User: The target is general transcription and DNA repair factor IIH subunit TFB5, from Oomycota.

Target sequence: MPTANKGVLVKCDPATKQYLLHLNETAVQQRFVIEDLDDTHLFIVPDPKVISFIEKKMDEWNEKNTYQPPTG

Starting nanobody, numbered sequentially: QLQLVETGGGLVKPGGSLRLSCVVSGFTLDIYDLAWVRQAPGKELEWVSSIRPRDGTTYYEDSVKGRFTISTDNAKNTLYLQMSSLKPEDTAVYYCARGVHYYGIWYFDHWGQGTQVTVSS

Folding the sequences together gives this model.
């Protein structure tokens, strides 16, 4: 049974999941992944600072790797 | 106070149907998405279906497409999962979950207590 008071379930595509695992491996000060469930699911610590960190890294990653088509 | 309460689970024969309900309170459906997540015996949690109540957009895991229908009655703050053509592999505890979405990442931070669905002869 999920322990919502003890974690946050993350659902994302496999490429994004591998990026999050990379961030978790390279975070010298704090690891945030509680459990790697499958190719598209992770369980992370229920800490707003972790979510903010991930969002910041996703902003950076998308700016480097995502095109914005010139369409209206 | 934030609450999610699932009901409607039970024992059903293969090929049968069942409708799960989840009454939610303590948060607005304008901001949050709702989902069903399940855990089969000895297996990991897996997402089943999500709905964005503010516009009715629905999402399904591949193995349930065409058999399950997610819906909401926003006036009653209730989430539904209509399950049809049930199979033994659908046997699981089904949880109603609240979540948000950012850059293709879904974060589910609150859950109900779950309702048991057993599909067996």
């Amino acid at each position: 049974m999920p322990t919502a008071n003890k974690g946050v379930l993350v659902k994302c595509d496999p490429a994004t999941k591998q990026y999050l695992l990379h961030l978790n491996e390279t975070a010298v000060q704090q690891r945030f992944v509680i459990e790697d469930l499958d190719d598209t699911h992770l369980f992370i610590v229920p800490d707003p600072k972790v979510i903010s960190f991930i969002e910041k890294k996703m902003d950076e990653w998308n700016e480097k790797n995502t095109y914005q088509p010139p369409t209206g | 106070q934030l609450q999610l309460v699932e009901t409607g689970g039970g024992l059903v024969k293969p090929g049968g149907s069942l409708r799960l309900s989840c009454v939610v309170s303590g948060f607005t459906l304008d901001i949050y998405d709702l989902a069903w997540v399940r855990q089969a015996p000895g297996k990991e949690l897996e997402w089943v279906s999500s709905i964005r109540p503010r516009d009715g957009t629905t999402y399904y895991e591949d193995s349930v497409k065409g058999r399950f229908t997610i819906s909401t009655d926003n006036a009653k703050n209730t989430l539904y999962l209509q399950m049809s053509s049930l199979k033994p592999e659908d046997t699981a505890v089904y949880y109603c979950a609240r979540g948000v979405h950012y850059y293709g990442i879904w974060y589910f931070d609150h859950w109900g207590q779950g309702t048991q669905v057993t599909v067996s002869s």

Model: All structures and binding effects here come from predictions, not laboratory tests.

User: Suppose the binder takes tyrosine 102 to histidine, phenylalanine 108 to methionine and aspartate 109 to leucine, all in CDR3. Is that an upgrade?

Model: No, a predicted wash, so the starting design remains the baseline. His102 hydrogen-bonds to target Glu55 instead of Asp59, Met108 keeps the backbone hydrogen bond to target Leu9, and Leu109 rests against target Val8.

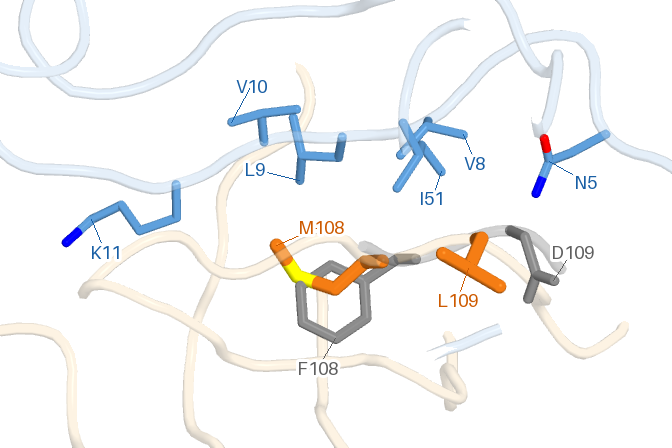
Phenylalanine 108 to methionine and aspartate 109 to leucine, old side chains gray and new orange, with target Val8 and Leu9 in blue. Throughout, dashed lines are the polar contacts of just the one model drawn; the text goes by what most predictions agree on, which may be fewer bonds.

User: Are tyrosine 103 to arginine, tyrosine 107 to arginine and phenylalanine 108 to aspartate likely to harm binding?

Model: Yes, severe harm is predicted, with no reliable pose. Binder Tyr107 and Phe108 cover target Val8, Leu9, Val10 and Ile51, a hydrophobic surface that probably tolerates charges poorly.

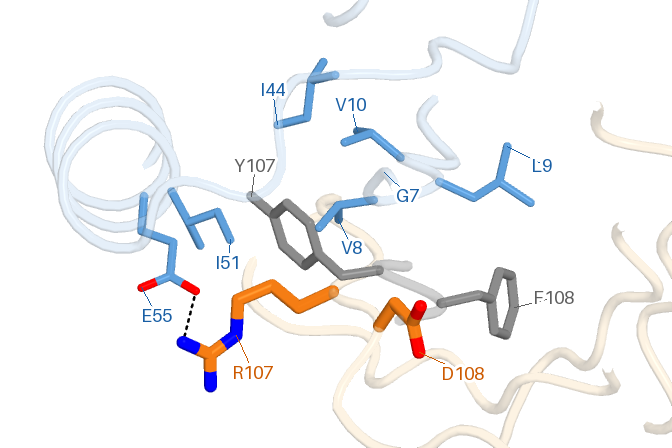
Tyrosine 107 to arginine and phenylalanine 108 to aspartate, with target Val8, Leu9 and Val10.

User: Does the mutant with glycine 104 to phenylalanine, tyrosine 107 to serine and aspartate 109 to isoleucine hold on more tightly?

Model: Seemingly not; its predicted grip loosens greatly, and its placement is uncertain. Serine may be too small and polar to replace the ring against target Val8 and Val10.

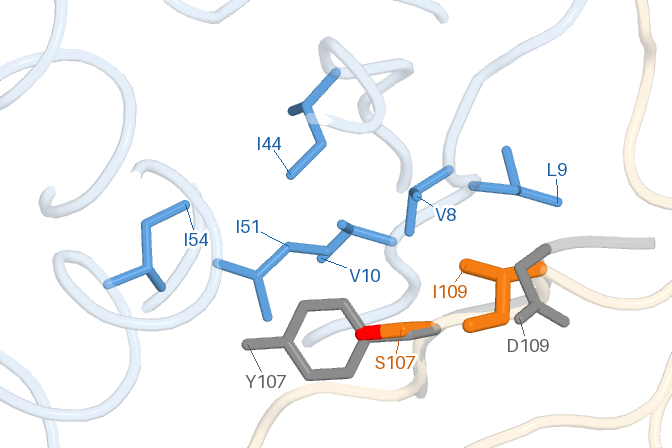
Tyrosine 107 to serine and aspartate 109 to isoleucine, with target Val8 and Val10.

User: Is tyrosine 103 to histidine with glycine 104 to tryptophan better, worse or the same as the baseline?

Model: Worse, as modelled. Trp104 reaches target Thr16, Met58 and Asn62, but His103 gives up tyrosine's helix packing and hydrogen bond to target Asp59, perhaps outweighing that gain.

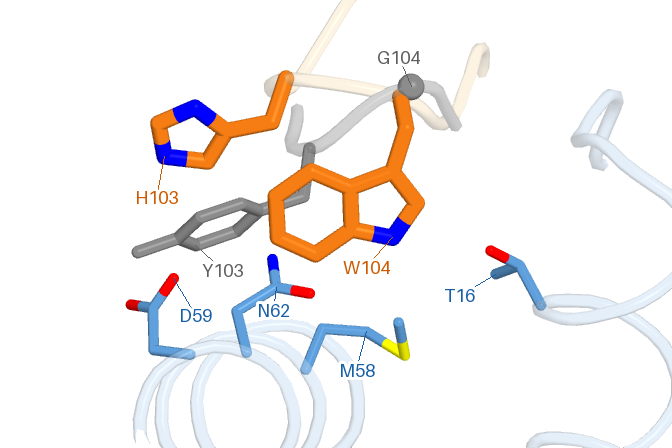
Tyrosine 103 to histidine and glycine 104 to tryptophan, with target Met58 and Asp59.

User: Would glycine 104 to isoleucine, tyrosine 107 to phenylalanine and phenylalanine 108 to leucine be an upgrade?

Model: No, a predicted downgrade. Leu108 preserves the contacts with target Leu9, but Ile104 only grazes the surface, Phe107 loses target Ile51, and binder Ile105 loses target Cys12.

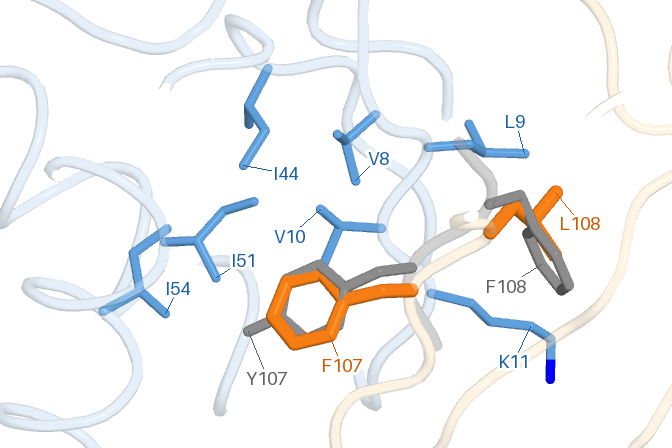
Tyrosine 107 to phenylalanine and phenylalanine 108 to leucine, with target Leu9 and Ile51.

User: Are tyrosine 102 to phenylalanine, tyrosine 103 to histidine and glycine 104 to tyrosine likely to hurt?

Model: Yes, badly, and the prediction finds no dependable pose. Both hydroxyls that bond to target Asp59 disappear, and a ring replacing glycine may distort the loop.

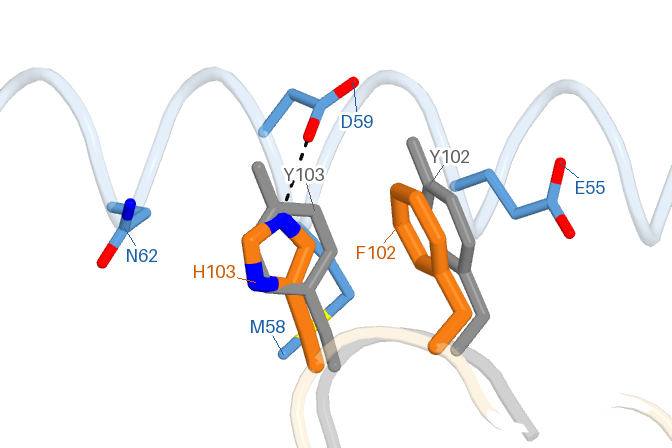
Tyrosine 102 to phenylalanine and tyrosine 103 to histidine, with target Glu55 and Asp59.

User: Does tyrosine 103 to phenylalanine with glycine 104 to tyrosine tighten the hold?

Model: Seemingly not; the modelled grip loosens. Lacking a hydroxyl, Phe103 cannot hydrogen-bond to target Asp59, and it also loses target Met58. Tyr104 merely brushes the target.

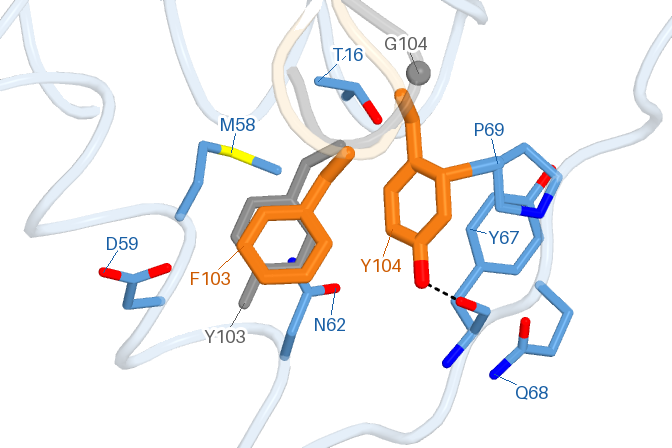
Tyrosine 103 to phenylalanine and glycine 104 to tyrosine, with target Met58 and Asp59.

User: Is tyrosine 102 to glycine with tyrosine 107 to phenylalanine better, worse or the same?

Model: Better, by prediction, and this becomes the baseline. Phe107 keeps target Val8, Val10 and Ile51 and adds Ile44 and Ile54, while Gly102 gives up target Glu55 and Asp59. Shedding the hydroxyl plausibly lets ring 107 settle into this hydrophobic pocket, though neither edit is isolated.

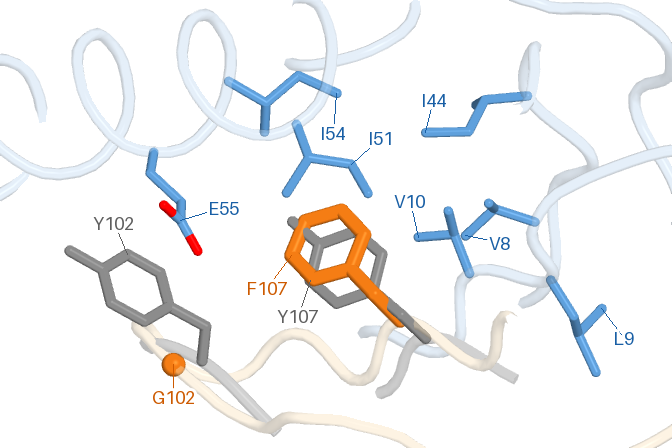
Tyrosine 102 to glycine and tyrosine 107 to phenylalanine, with target Ile44, Ile54 and Glu55.

User: Suppose glycine 104 to aspartate and tryptophan 106 to glutamate go in. Is that an upgrade?

Model: No, a large predicted downgrade. Glu106 trades packing against target Lys11 for a salt bridge, but the binder shifts, and its framework loses packing at Val37, Glu44 and Trp47.

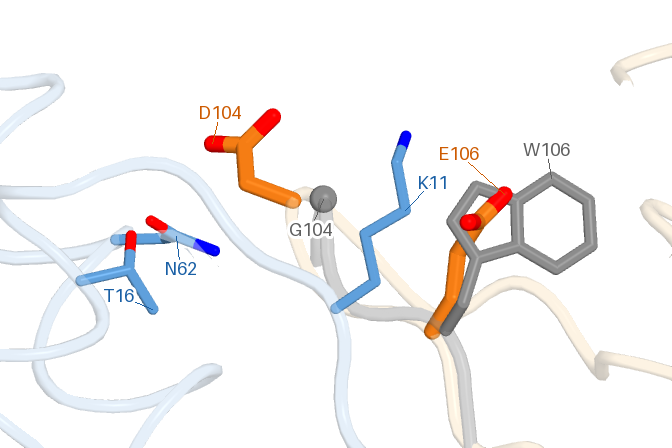
Glycine 104 to aspartate and tryptophan 106 to glutamate, with target Lys11 and Thr16.

User: Are tyrosine 103 to arginine and phenylalanine 107 to serine likely to be harmful?

Model: Yes, very harmful in the prediction, which yields no trustworthy pose. Serine presumably leaves the pocket between the target's strands and helix unfilled.

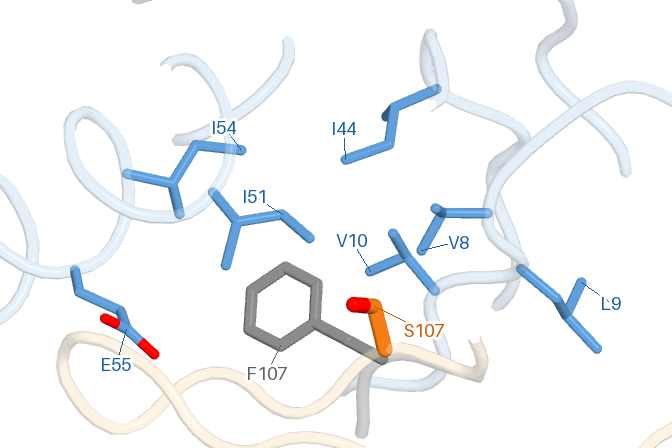
Phenylalanine 107 to serine, overlaid on the baseline pose, with target Val10, Ile44 and Ile54.

User: Do tyrosine 32 to phenylalanine, glycine 104 to serine and phenylalanine 108 to methionine give a tighter hold?

Model: Seemingly not; the expected grip weakens sharply, with no convincing pose. The old contacts don't explain it: binder Tyr32, in CDR1, has no steady contact, Gly104 hardly any, and methionine preserves the target Leu9 contacts in the first mutant.

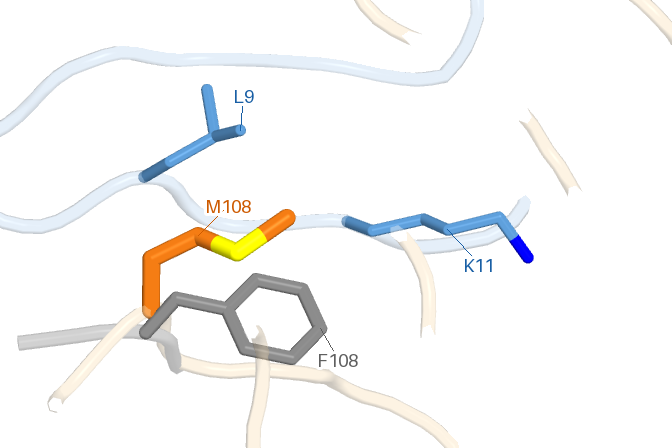
Phenylalanine 108 to methionine, with target Leu9 and Lys11.

User: How does phenylalanine 108 to isoleucine with aspartate 109 to tyrosine compare with the baseline?

Model: It is predicted to be worse. Ile108 retains target Leu9 and Tyr109 gains packing against target Val8, while framework Leu45 loses target Phe43. These contacts offer no clear cause.

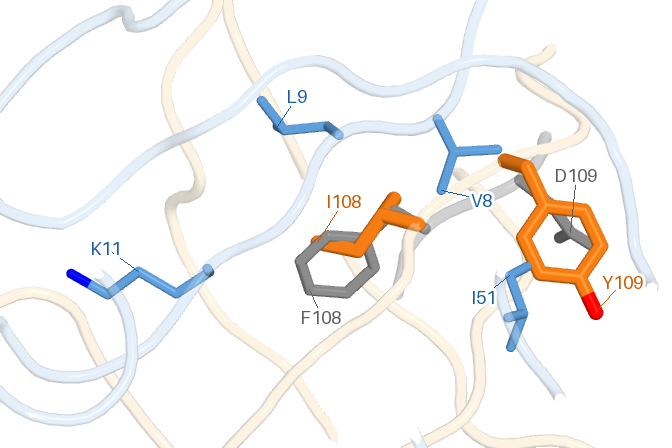
Phenylalanine 108 to isoleucine and aspartate 109 to tyrosine, with target Val8 and Leu9.

User: Would tyrosine 103 to leucine plus isoleucine 105 to leucine be an upgrade?

Model: No, a computed downgrade. Nonpolar Leu103 cannot hydrogen-bond to target Asp59 and loses Glu55, while the differently branched Leu105 no longer reaches target Leu20.

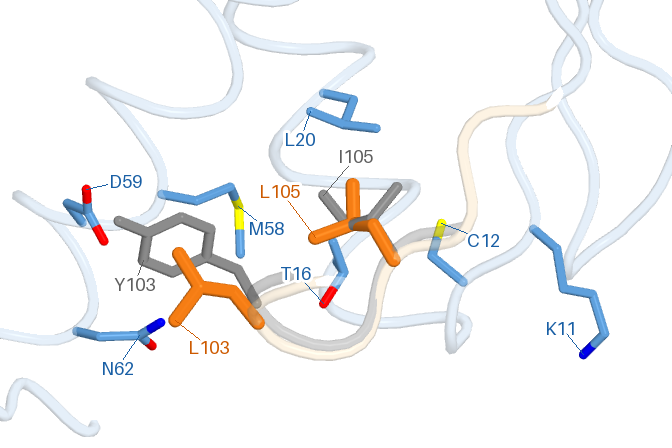
Tyrosine 103 to leucine and isoleucine 105 to leucine, with target Leu20 and Asp59.

User: Are glycine 102 to tyrosine, tyrosine 103 to arginine and phenylalanine 108 to methionine likely to hurt?

Model: No, they are predicted to help, and this mutant becomes the baseline. Restored Tyr102 hydrogen-bonds to target Asp59, while Arg103 replaces tyrosine's hydrogen bond there with a salt bridge and lies along target Met58 and Asn62. Met108 keeps the target Leu9 contacts. Positive charge probably suits this acidic helix, although the edits share the credit. Both earlier Arg103 mutants also lack the ring at 107, which may explain their losses.

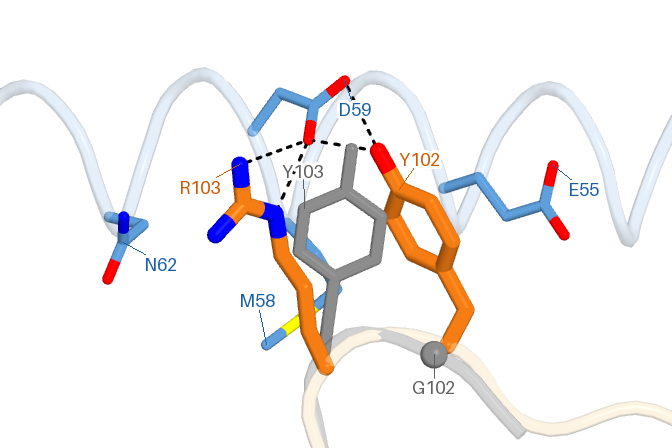
Glycine 102 to tyrosine and tyrosine 103 to arginine, with target Glu55, Asp59 and Asn62.

User: Does the mutant with isoleucine 31 to aspartate, glycine 104 to serine and methionine 108 to leucine grip more tightly?

Model: Seemingly not; its modelled hold is far looser. Asp31, in CDR1, makes no steady contact, Ser104 skims the surface, and Leu108 keeps target Leu9. Framework Trp47 loses its backbone hydrogen bond to target His41, which may contribute.

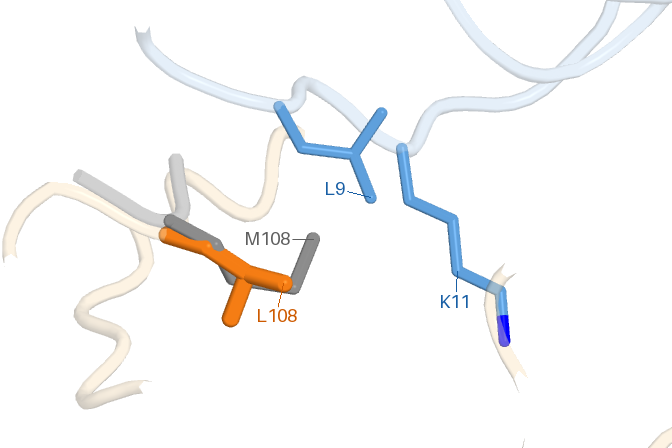
Methionine 108 to leucine, with target Leu9 and Lys11.

User: With isoleucine 31 to aspartate, glycine 104 to aspartate and aspartate 109 to serine, is binding better, worse or the same?

Model: Worse, as predicted. Asp31 still has no lasting contact and Ser109 meets target Val8, but Asp104 sits near target Asp13, where the negative charges probably repel.

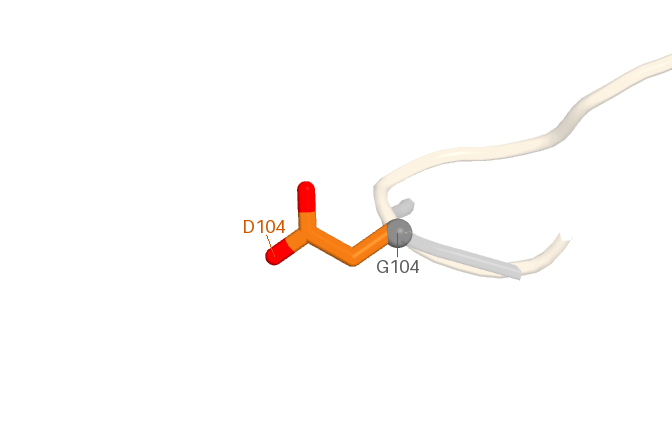
Glycine 104 to aspartate, with no target residue close enough to draw.

User: Suppose someone makes tyrosine 102 to tryptophan, arginine 103 to isoleucine and isoleucine 105 to alanine. Is that an upgrade?

Model: No, a steep predicted downgrade. The hydrogen bond and salt bridge to target Asp59 both vanish, and the short Ala105 keeps target Cys12 but loses Thr16 and Met58.

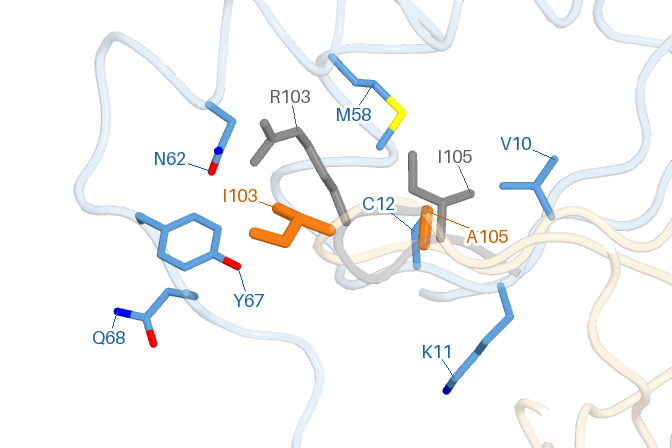
Arginine 103 to isoleucine and isoleucine 105 to alanine, with target Cys12, Met58 and Asn62.

User: Are tryptophan 106 to valine and phenylalanine 107 to tyrosine likely to do harm?

Model: Yes, great harm is expected. Val106 keeps the contacts with target Lys11, but Tyr107 loses target Ile44 and Ile54, again suggesting that a hydroxyl fits the pocket poorly. Framework contacts with target Leu9, Leu37 and His41 also go.

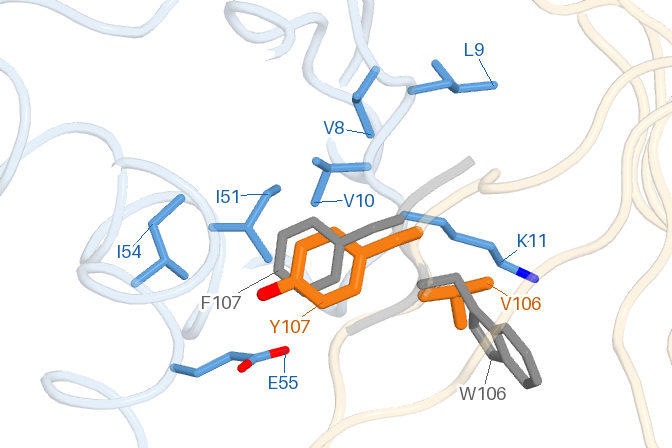
Tryptophan 106 to valine and phenylalanine 107 to tyrosine, with target Lys11 and Ile54.

User: Does glycine 104 to histidine with aspartate 109 to serine hold on more tightly?

Model: Seemingly not; the computed grip slackens. Both positions scarcely meet the target before or after, so contacts don't explain it. Glycine may allow a loop shape that other residues disfavor.

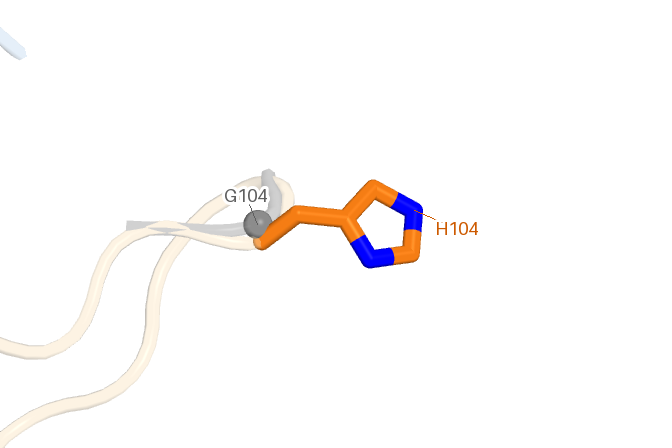
Glycine 104 to histidine, with no target residue near enough to show.

User: Which design is best overall?

Model: It carries tyrosine 103 to arginine, tyrosine 107 to phenylalanine and phenylalanine 108 to methionine. It is predicted to bind far better than the start, with a confidently modelled interface.

Final sequence: QLQLVETGGGLVKPGGSLRLSCVVSGFTLDIYDLAWVRQAPGKELEWVSSIRPRDGTTYYEDSVKGRFTISTDNAKNTLYLQMSSLKPEDTAVYYCARGVHYRGIWFMDHWGQGTQVTVSS

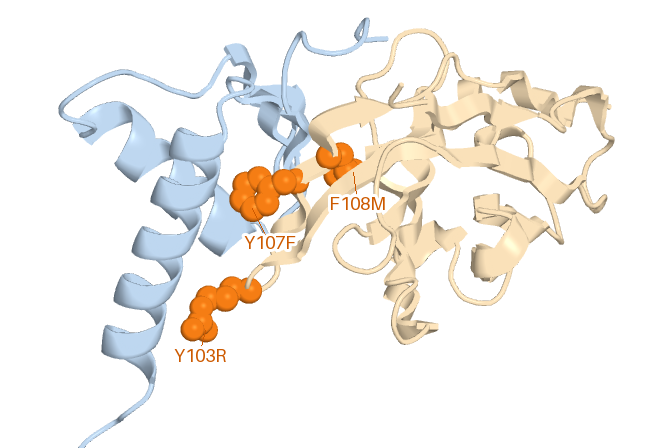
The final complex, target pale blue and binder pale orange, with side chains that differ from the start as orange spheres.

User: What does this target want from a binder?

Model: The predictions favor a CDR3 that pairs with the target's strand, with binder Trp106 and Met108 making backbone hydrogen bonds to target Lys11 and Leu9. Between them, Phe107 fills the hydrophobic pocket of target Val8, Val10, Ile44, Ile51 and Ile54. Target Asp59 is best met by a donor and a positive charge, here Tyr102 and Arg103, while binder Ile105 supplies hydrophobic bulk against target Cys12, Thr16 and Met58. Framework Val37, Leu45, Trp47 and Trp111 extend the interface.

Since the edits come in groups, individual preferences are inferences. The predictions favor keeping binder Gly104, as every mutant replacing it fares worse, and methionine or phenylalanine at 108. They argue against polar or charged residues at 107, nonpolar ones at 103, and smaller side chains at 105 or 106.